Q: How can a nanobody grip a patch of helix and loop where acidic side chains and lysines are mixed in with hydrophobic groups?

A: It has to cover the greasy parts without burying charges that lack a partner. The patch here belongs to a putative 3-methyladenine DNA glycosylase from the Bacteroidota/Chlorobiota group. Every structure, and every gain, loss or tie, is a computational estimate rather than a measurement.

Q: The target's sequence is: MNSKIPEKDFYLNDALTVSKELLGMLLVRKTGKKFAAVRIVETEAYIGEHDPACHAFGKVTNRNSVMFGQEGRAYVYFIYGYYYCFNAVCGKEGVGNAVLIRAGEPEQGIDIMRFNRPDVKNDIELTNGPSKLCMALNIDKTLNGSDITDPESKVFITGNSGTDDFDINISRRIGLNKGIEFPYRFFIKDNPYVTKHKFNKEIINN

The starting nanobody is: QVQLVESGGGLVQVGGSLRLSCVVSGSIYSFFRMGWYRQAPGKRREMVADISSFGTTNYAGSVKGRFTISRDNAKKTSYLQMNNVKPEDTGVYYCRLPSRFSYWGQGTQVTVSS

Folding the sequences together gives this model.
């Protein structure tokens, strides 16, 4: 990896800014000497102060305590009894903001992702959703609280040596029953690894 | 590409006031936090103040109550109002936009004289 890791103060930006800026970056999973990496193509912002869909809305709990901690930490949670979701904590300590990484394009270690998801036949389906991404990268609760700004961590986010010449689409977030009106989902236009959803055609241009 | 241009530095007497400006030029996708840092000769660059895109401020203890950071998002500009300056405020002042690429300005010299 010949890319620069963003410093912790990048994660002090608001969740909307971080959500957009993480597009095109690499989410890297380190297992021993092996690396698997996806180019981030889809994110969602969660803002604890205002957003009833955010885990941090209202108060600190055991589940969400990492969200109130230091910026630039992984917040990994278990959902639906089967799945993990990976988030980057952002904003000042105590604020409770996060960016959900929803989908990625395999950049390195696709053989590792296939091994982790042996029943998936189409490579696009390896990582085109938040739980799929975590399964492909072997991300689970043991990574909760990891420092994503440290290249010695088992999971971190780094710059891609590739290009930033893509357009960003904005939509409502997927799978919510509250806070449904907020335009807090961001994804790379025309990228096949973006989660398949009707909102992909319901773009909010601002 | 993003460029940050500081202005307003110069010579100021102890107890005096000075206002620094930082204009952001070029294309960016969103509004970032904007910060001011300073570096005295032979010392490490240190944080002075920062301000979120929504106007929330944070200050180093050494300047709290004397300096005020503000921003004008329409002009893509951050301001640092320096009041009651002290000799230890002498240094090169840099603005910073903490993106994934960590943009910095070229710096503007502030010299506090008795």
């Amino acid at each position: 990896m010949n890319s620069k890791i963003p410093e912790k103060d990048f994660y002090l930006n608001d969740a909307l800014t971080v959500s957009k800026e993480l597009l095109g970056m690499l989410l890297v999973r380190k297992t021993g000497k092996k690396f698997a990496a996806v180019r981030i193509v889809e994110t969602e912002a969660y803002i604890g102060e205002h957003d009833p869909a955010c885990h941090a809305f209202g108060k600190v709990t055991n589940r969400n305590s990492v969200m109130f901690g230091q910026e630039g930490r992984a917040y990994v949670y278990f959902i639906y009894g089967y799945y993990y979701c990976f988030n980057a904590v952002c904003g000042k300590e105590g604020v409770g903001n996060a960016v959900l990484i929803r989908a990625g394009e395999p950049e390195q270690g696709i053989d590792i992702m296939r091994f982790n998801r042996p029943d998936v036949k189409n490579d696009i389906e390896l990582t085109n959703g938040p739980s799929k991404l975590c399964m492909a990268l072997n991300i689970d609760k043991t990574l909760n609280g990891s420092d994503i700004t440290d290249p010695e961590s088992k999971v971190f986010i780094t710059g891609n040596s590739g290009t930033d010449d893509f357009d960003i689409n904005i939509s409502r977030r997927i799978g919510l029953n509250k806070g449904i009106e907020f335009p807090y989902r961001f994804f790379i236009k025309d990228n096949p690894y973006v989660t398949k959803h009707k909102f992909n055609k319901e773009i909010i241009n601002n | 590409q993003v460029q940050l241009v500081e202005s307003g530095g110069g010579l100021v007497q102890v107890g005096g006031s000075l206002r620094l400006s930082c204009v952001v030029s070029g294309s960016i996708y969103s509004f970032f936090r904007m910060g001011w840092y300073r570096q005295a000769p032979g010392k490490r660059r240190e944080m002075v103040a920062d301000i979120s895109s929504f106007g929330t401020t944070n200050y180093a203890g050494s300047v709290k109550g004397r300096f005020t950071i503000s921003r004008d998002n329409a002009k893509k500009t951050s301001y640092l109002q320096m009041n009651n300056v002290k000799p230890e405020d002498t240094g090169v002042y840099y603005c910073r936009l903490p993106s994934r690429f960590s943009y910095w300005g070229q710096g503007t010299q502030v010299t506090v004289s008795s």

Numbering runs sequentially along each chain, with no antibody scheme. What happens when the binder's Pro98, in CDR3, is mutated to Tyr?

A: It is predicted to strengthen binding greatly, and becomes the parent, the design that further mutations build on. The starting nanobody has no reliable placement on the target. Tyr98 rests against the target's Asp9 and hydrogen-bonds through its backbone to Asn13. Replacing proline supplies a backbone NH and a broad ring, either of which may help seat the loop.

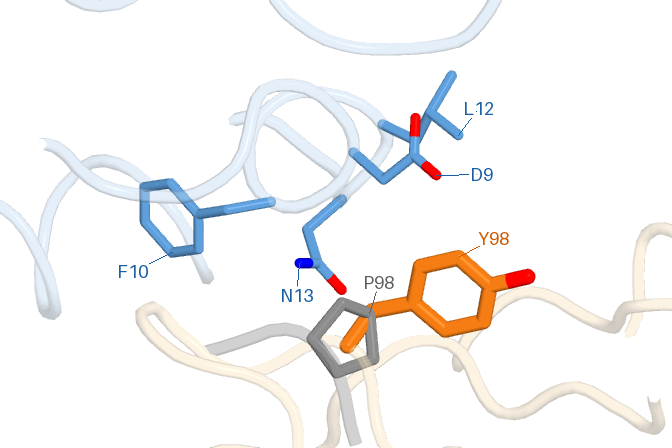
Pro98 to Tyr near the target's Asp9, Phe10, Leu12 and Asn13, with the old side chain gray, the new one orange and target residues blue. Dashes in these pictures mark polar contacts in a single prediction; the text goes by what most predictions agree on, which may be fewer bonds.

Q: What about Phe31 to Thr, in CDR1?

A: It scores far above the parent and is kept. Phe31 makes a backbone hydrogen bond to the target's Thr17, while Thr31 only grazes that residue. These contacts don't explain the gain.

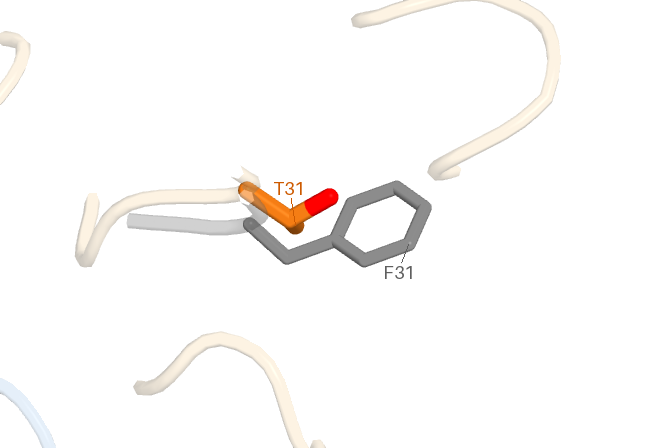
Phe31 to Thr, with no target residue close enough to be drawn.

Q: And Asp50 to Gly, in CDR2?

A: This step is predicted to weaken binding, so Asp50 stays. Neither residue touches the target consistently, but the binder's Arg33 and Ser102 lose hydrogen bonds to the target's Leu12 and Glu7, respectively. Asp50 may help organize the binding surface indirectly.

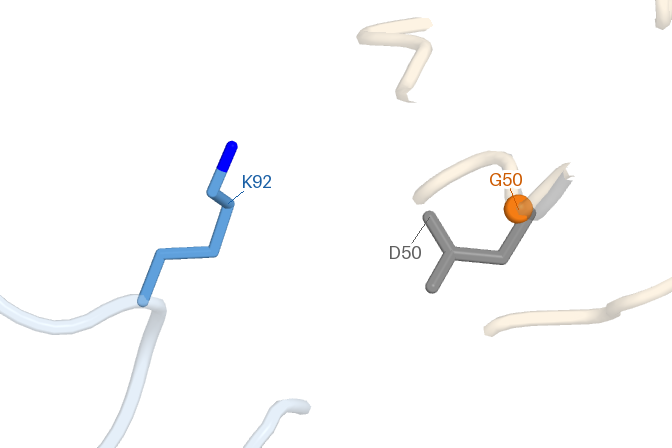
Asp50 to Gly, shown with the target's Lys92.

Q: What does Phe54 to Tyr do in the same loop?

A: It scores level with the parent and is not adopted. Either ring lies against the target's Asp14, and the added hydroxyl appears to contribute little.

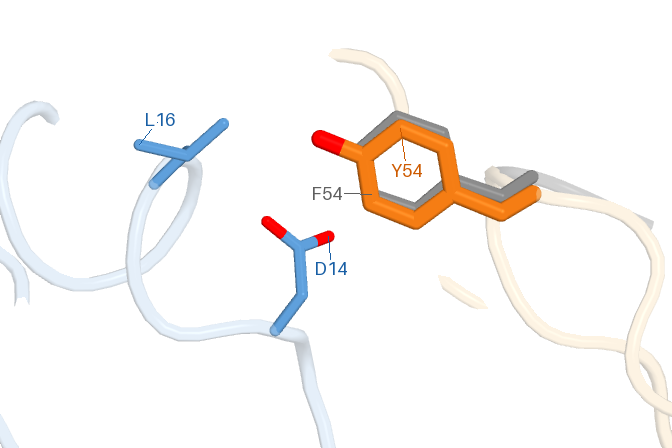
Phe54 to Tyr beside the target's Asp14 and Leu16.

Q: How does Asn58 to Asp, also in CDR2, fare?

A: It is predicted to strengthen binding and is carried forward. Asn58 just brushes Lys92, in a target loop, whereas Asp58 settles against it and forms a salt bridge. The two side chains are nearly the same shape, so the charge is the likely benefit.

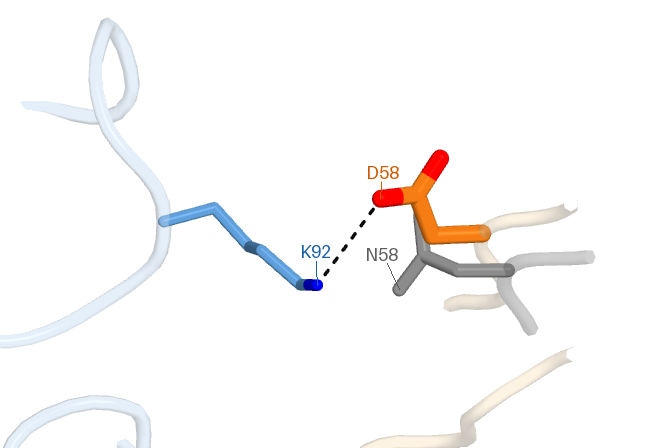
Asn58 to Asp beside the target's Lys92.

Q: What of Phe101 to Asp, in CDR3?

A: The mutant scores below the parent and is dropped. Phe101 covers the target's Lys4, Ile5 and Pro6, while Asp keeps only a faint touch on Lys4. The binder's Arg100 gains contact with Glu21 but loses its backbone hydrogen bond with Glu7, and its Thr31 and Arg96 lose contacts too. A carboxylate may be poorly suited to this partly hydrophobic stretch.

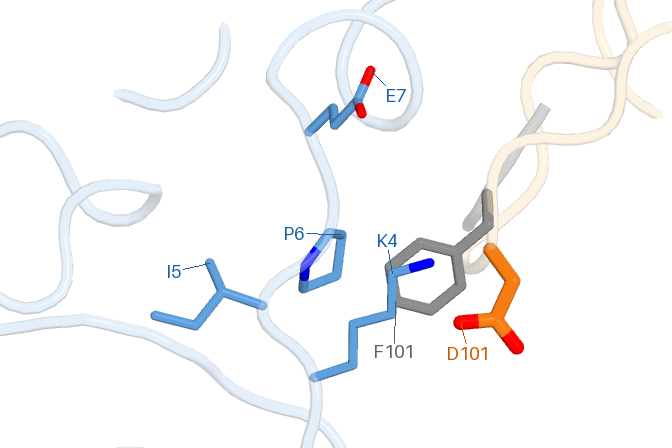
Phe101 to Asp near the target's Lys4, Ile5, Pro6 and Glu7.

Q: And Phe32 to His, in CDR1?

A: Binding is predicted to weaken sharply, and Phe32 remains. Both rings lie against the target's helical Thr17 and Glu21, and His even adds a hydrogen bond to Glu21. However, the binder's Ser30 loses its own bond to Glu21, and Arg100 and Phe101 lose contacts with Glu7 and Ile5. The polar ring may compete with Ser30 and unsettle its neighbors.

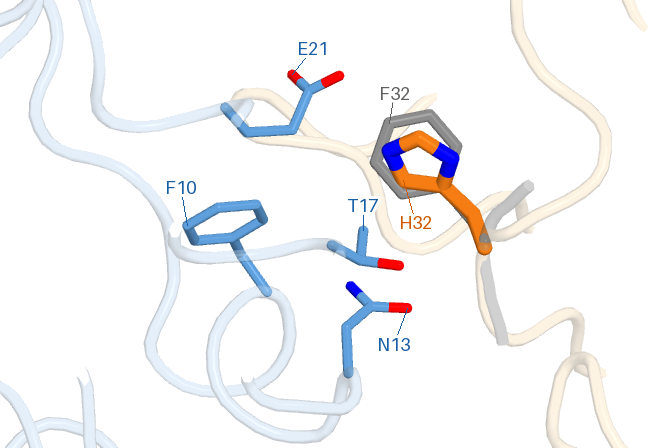
Phe32 to His among the target's Phe10, Asn13, Thr17 and Glu21.

Q: What happens with Asp58 to Ser?

A: The two score about the same, and the parent keeps Asp58. Ser replaces the salt bridge to the target's Lys92 with a hydrogen bond. A well-placed hydroxyl can apparently stand in for the charge.

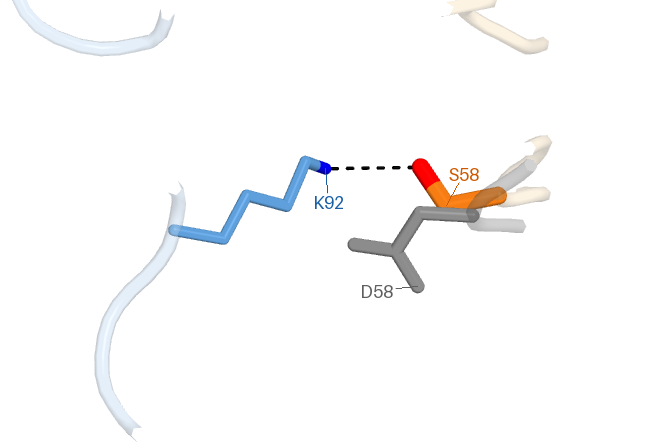
Asp58 to Ser beside the target's Lys92.

Q: What about Asp50 to Arg?

A: It scores far below the parent and is discarded. In the current parent, Asp50 also forms a salt bridge with the target's Lys92. Arg puts a positive charge there instead, which probably repels the lysine. The binder's Arg33 no longer sits near Lys92, and Ser102 loses its backbone bond to Glu7.

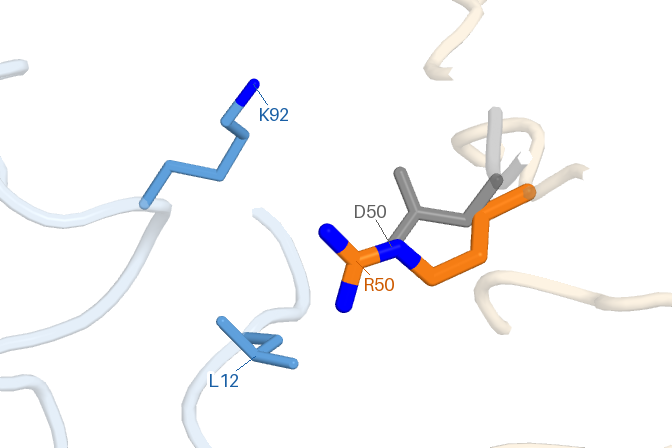
Asp50 to Arg near the target's Leu12 and Lys92.

Q: And Asp58 to Leu?

A: This mutation is predicted to weaken binding and is set aside. Leu hardly reaches the target's Lys92, and the salt bridges from both 58 and 50 disappear, as does the binder's Arg100 bond to the backbone of Glu21. Unlike Asp or Ser, Leu offers the lysine no polar partner, which may explain the difference.

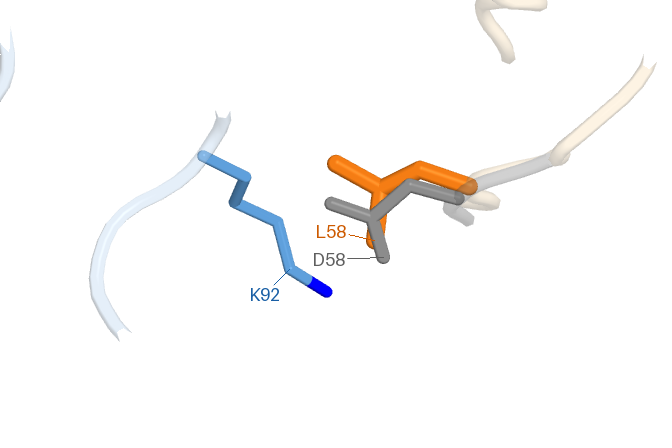
Asp58 to Leu beside the target's Lys92.

Q: How does Ser30 to Pro, in CDR1, compare?

A: It scores below the parent, so Ser30 is retained. Ser touches the target's Glu21 and hydrogen-bonds to it. Pro contacts both Thr17 and Glu21 but cannot donate a hydrogen bond, and the extra contact seemingly fails to compensate.

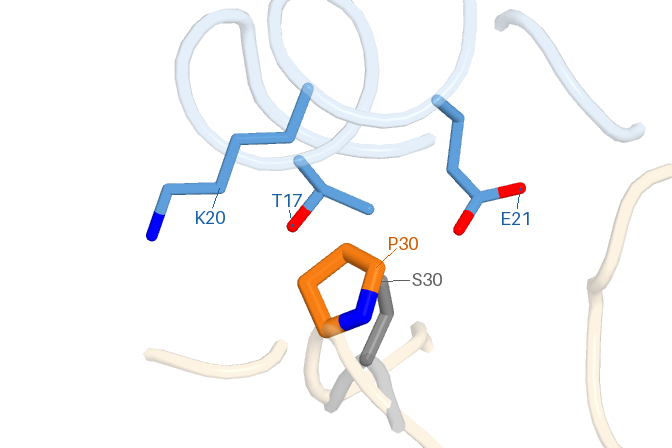
Ser30 to Pro near the target's Thr17, Lys20 and Glu21.

Q: What does Phe101 to Asn do?

A: Predicted binding is essentially unchanged, and Phe101 stays. Asn keeps contact with the target's Lys4 but gives up Ile5 and Pro6, while the binder's Phe32 gains contact with Phe10. Since Asn is tolerated, the trouble with Asp probably lies more in its charge than in the missing ring.

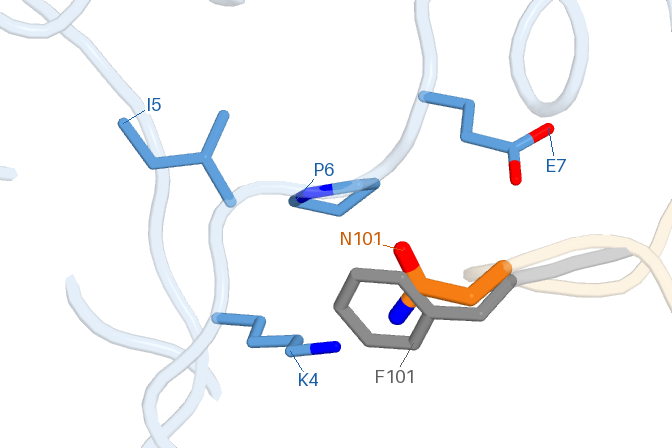
Phe101 to Asn near the target's Lys4, Ile5, Pro6 and Glu7.

Q: And Ser99 to Val, in CDR3?

A: Val scores below the parent and is not kept. Both residues only skim the target's Phe10, and the binder's Arg100 gains contact with Pro6. The contacts leave this decline unexplained.

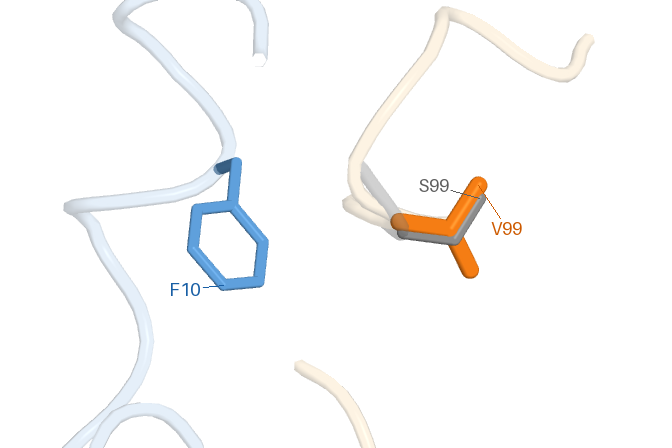
Ser99 to Val beside the target's Phe10.

Q: What about Phe32 to Trp?

A: It is predicted to weaken binding greatly and is rejected. Trp still meets the target's Glu21 but leaves Thr17, and the binder's Ser102 loses its backbone bond to Glu7. Taken with His, this suggests a site that suits the size and nonpolar character of Phe.

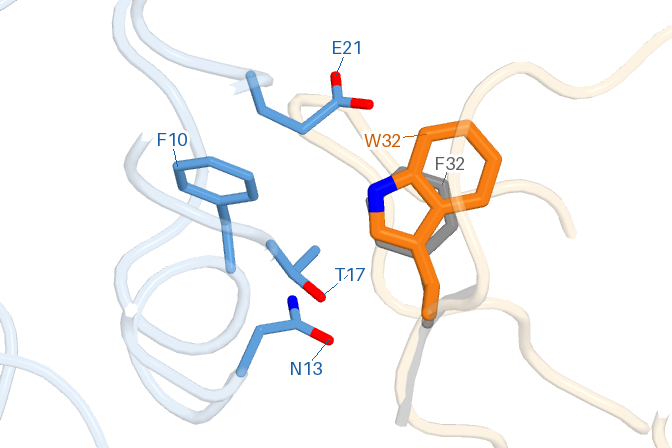
Phe32 to Trp among the target's Phe10, Asn13, Thr17 and Glu21.

Q: What comes of Ser102 to Gly, in CDR3?

A: It scores above the parent and takes its place. Ser hydrogen-bonds to the target's Glu7 through backbone and side chain, while Gly makes only glancing contact. The binder's Thr31 and Arg96 also lose their bond to Thr17 and close contact with Asp9, respectively. In exchange, Phe32 meets the target's Phe10 and Arg100 lies against Glu21. Glycine's flexibility may let the loops settle more favorably.

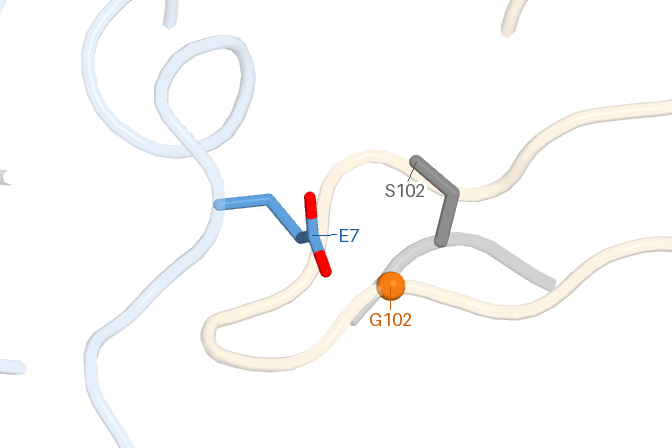
Ser102 to Gly beside the target's Glu7.

Q: And Tyr98 to Ile?

A: Predicted binding weakens substantially, so Tyr98 stays. Ile preserves the contact with the target's Asp9 and the backbone bond to Asn13, but misses Leu12, which Tyr now reaches. The binder's Phe32 loses Phe10, and Arg33 and Asp50 lose their hold on Lys92. The ring therefore seems to matter beyond the backbone bond.

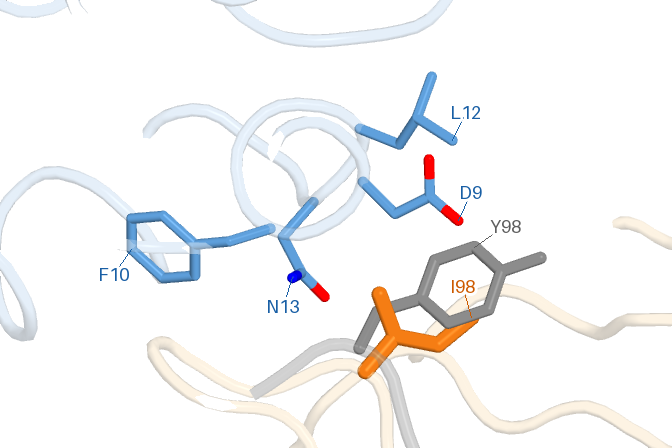
Tyr98 to Ile near the target's Asp9, Phe10, Leu12 and Asn13.

Q: How about Phe101 to Tyr?

A: It scores on a par with the parent, which is retained. Tyr covers the target's Lys4, Ile5 and Pro6 but lacks the contact that Phe now makes with Met25. This position again appears tolerant of an uncharged replacement.

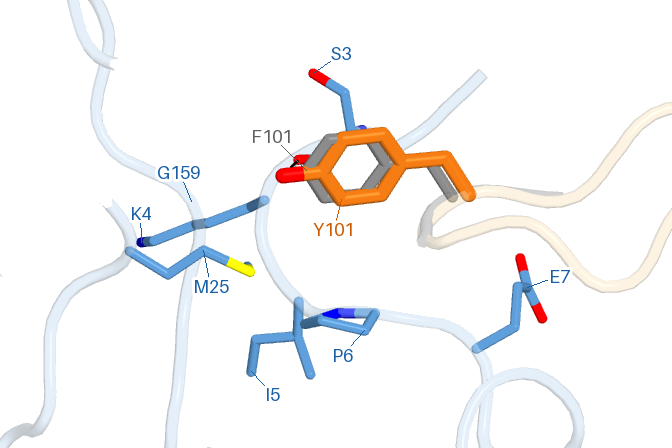
Phe101 to Tyr with the target's Ser3, Lys4, Ile5, Pro6, Glu7, Met25 and Gly159.

Q: And Asp50 to Tyr?

A: The step scores far below the parent and is not taken up. The salt bridge to the target's Lys92 gives way to a marginal contact, while the binder's Arg33 loses contact with Lys92 and Phe32 with Phe10. With Gly, Arg and Tyr all scoring lower, a small acid seems to suit this spot, perhaps partly by offsetting the charge of Arg33.

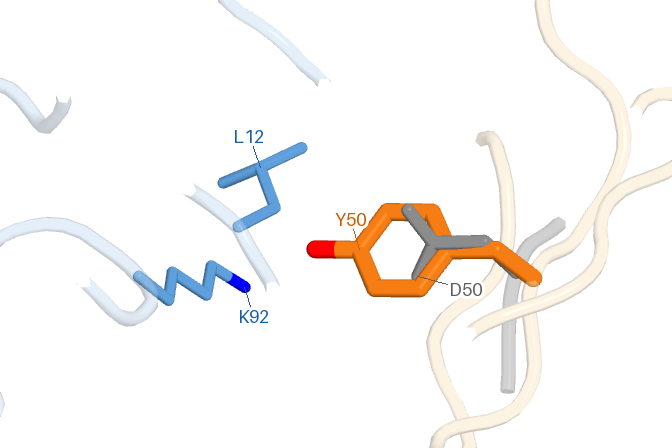
Asp50 to Tyr near the target's Leu12 and Lys92.

Q: Which design is best overall?

A: The one combining Pro98 to Tyr, Phe31 to Thr, Asn58 to Asp and Ser102 to Gly. It scores far above the start, and its interface is predicted with confidence.

Its sequence is: QVQLVESGGGLVQVGGSLRLSCVVSGSIYSTFRMGWYRQAPGKRREMVADISSFGTTDYAGSVKGRFTISRDNAKKTSYLQMNNVKPEDTGVYYCRLYSRFGYWGQGTQVTVSS

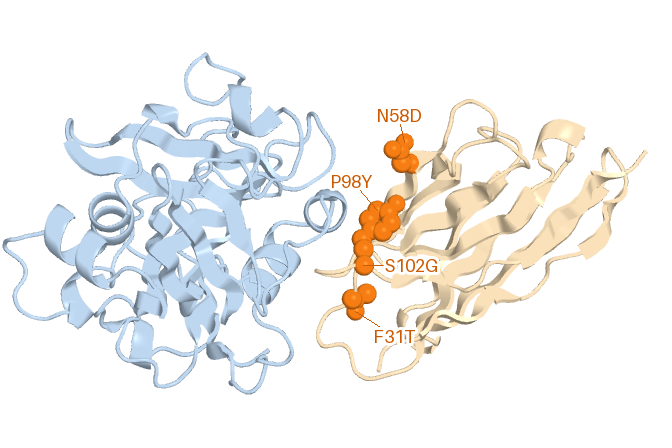
The final complex, with the target pale blue, the binder pale orange and side chains that differ from the start as orange spheres.

Q: What does this target want from a binder?

A: The predictions favor Tyr at binder position 98, against the target's Asp9 and Leu12, and Phe at 32, against Phe10, Thr17 and Glu21. They favor a hydrogen-bond donor at 30 for Glu21, and Asp at 50 with Asp or Ser at 58 for Lys92. Thr at 31 and Gly at 102 are preferred despite little direct contact, while 54 accepts Phe or Tyr and 101 accepts Phe, Tyr or Asn.

In the modelled complex, the binder's Arg96 pairs with Glu7 and Asp9, Arg100 pairs with Glu21 and Asp164, Arg33 bonds to Leu12 and Asn13, and Ser53 bonds to Asp14, though no step tests these positions.

The predictions disfavor Gly, Arg or Tyr at 50, Leu at 58, His or Trp at 32, Pro or Ile at 98, Pro at 30, Val at 99 and Asp at 101.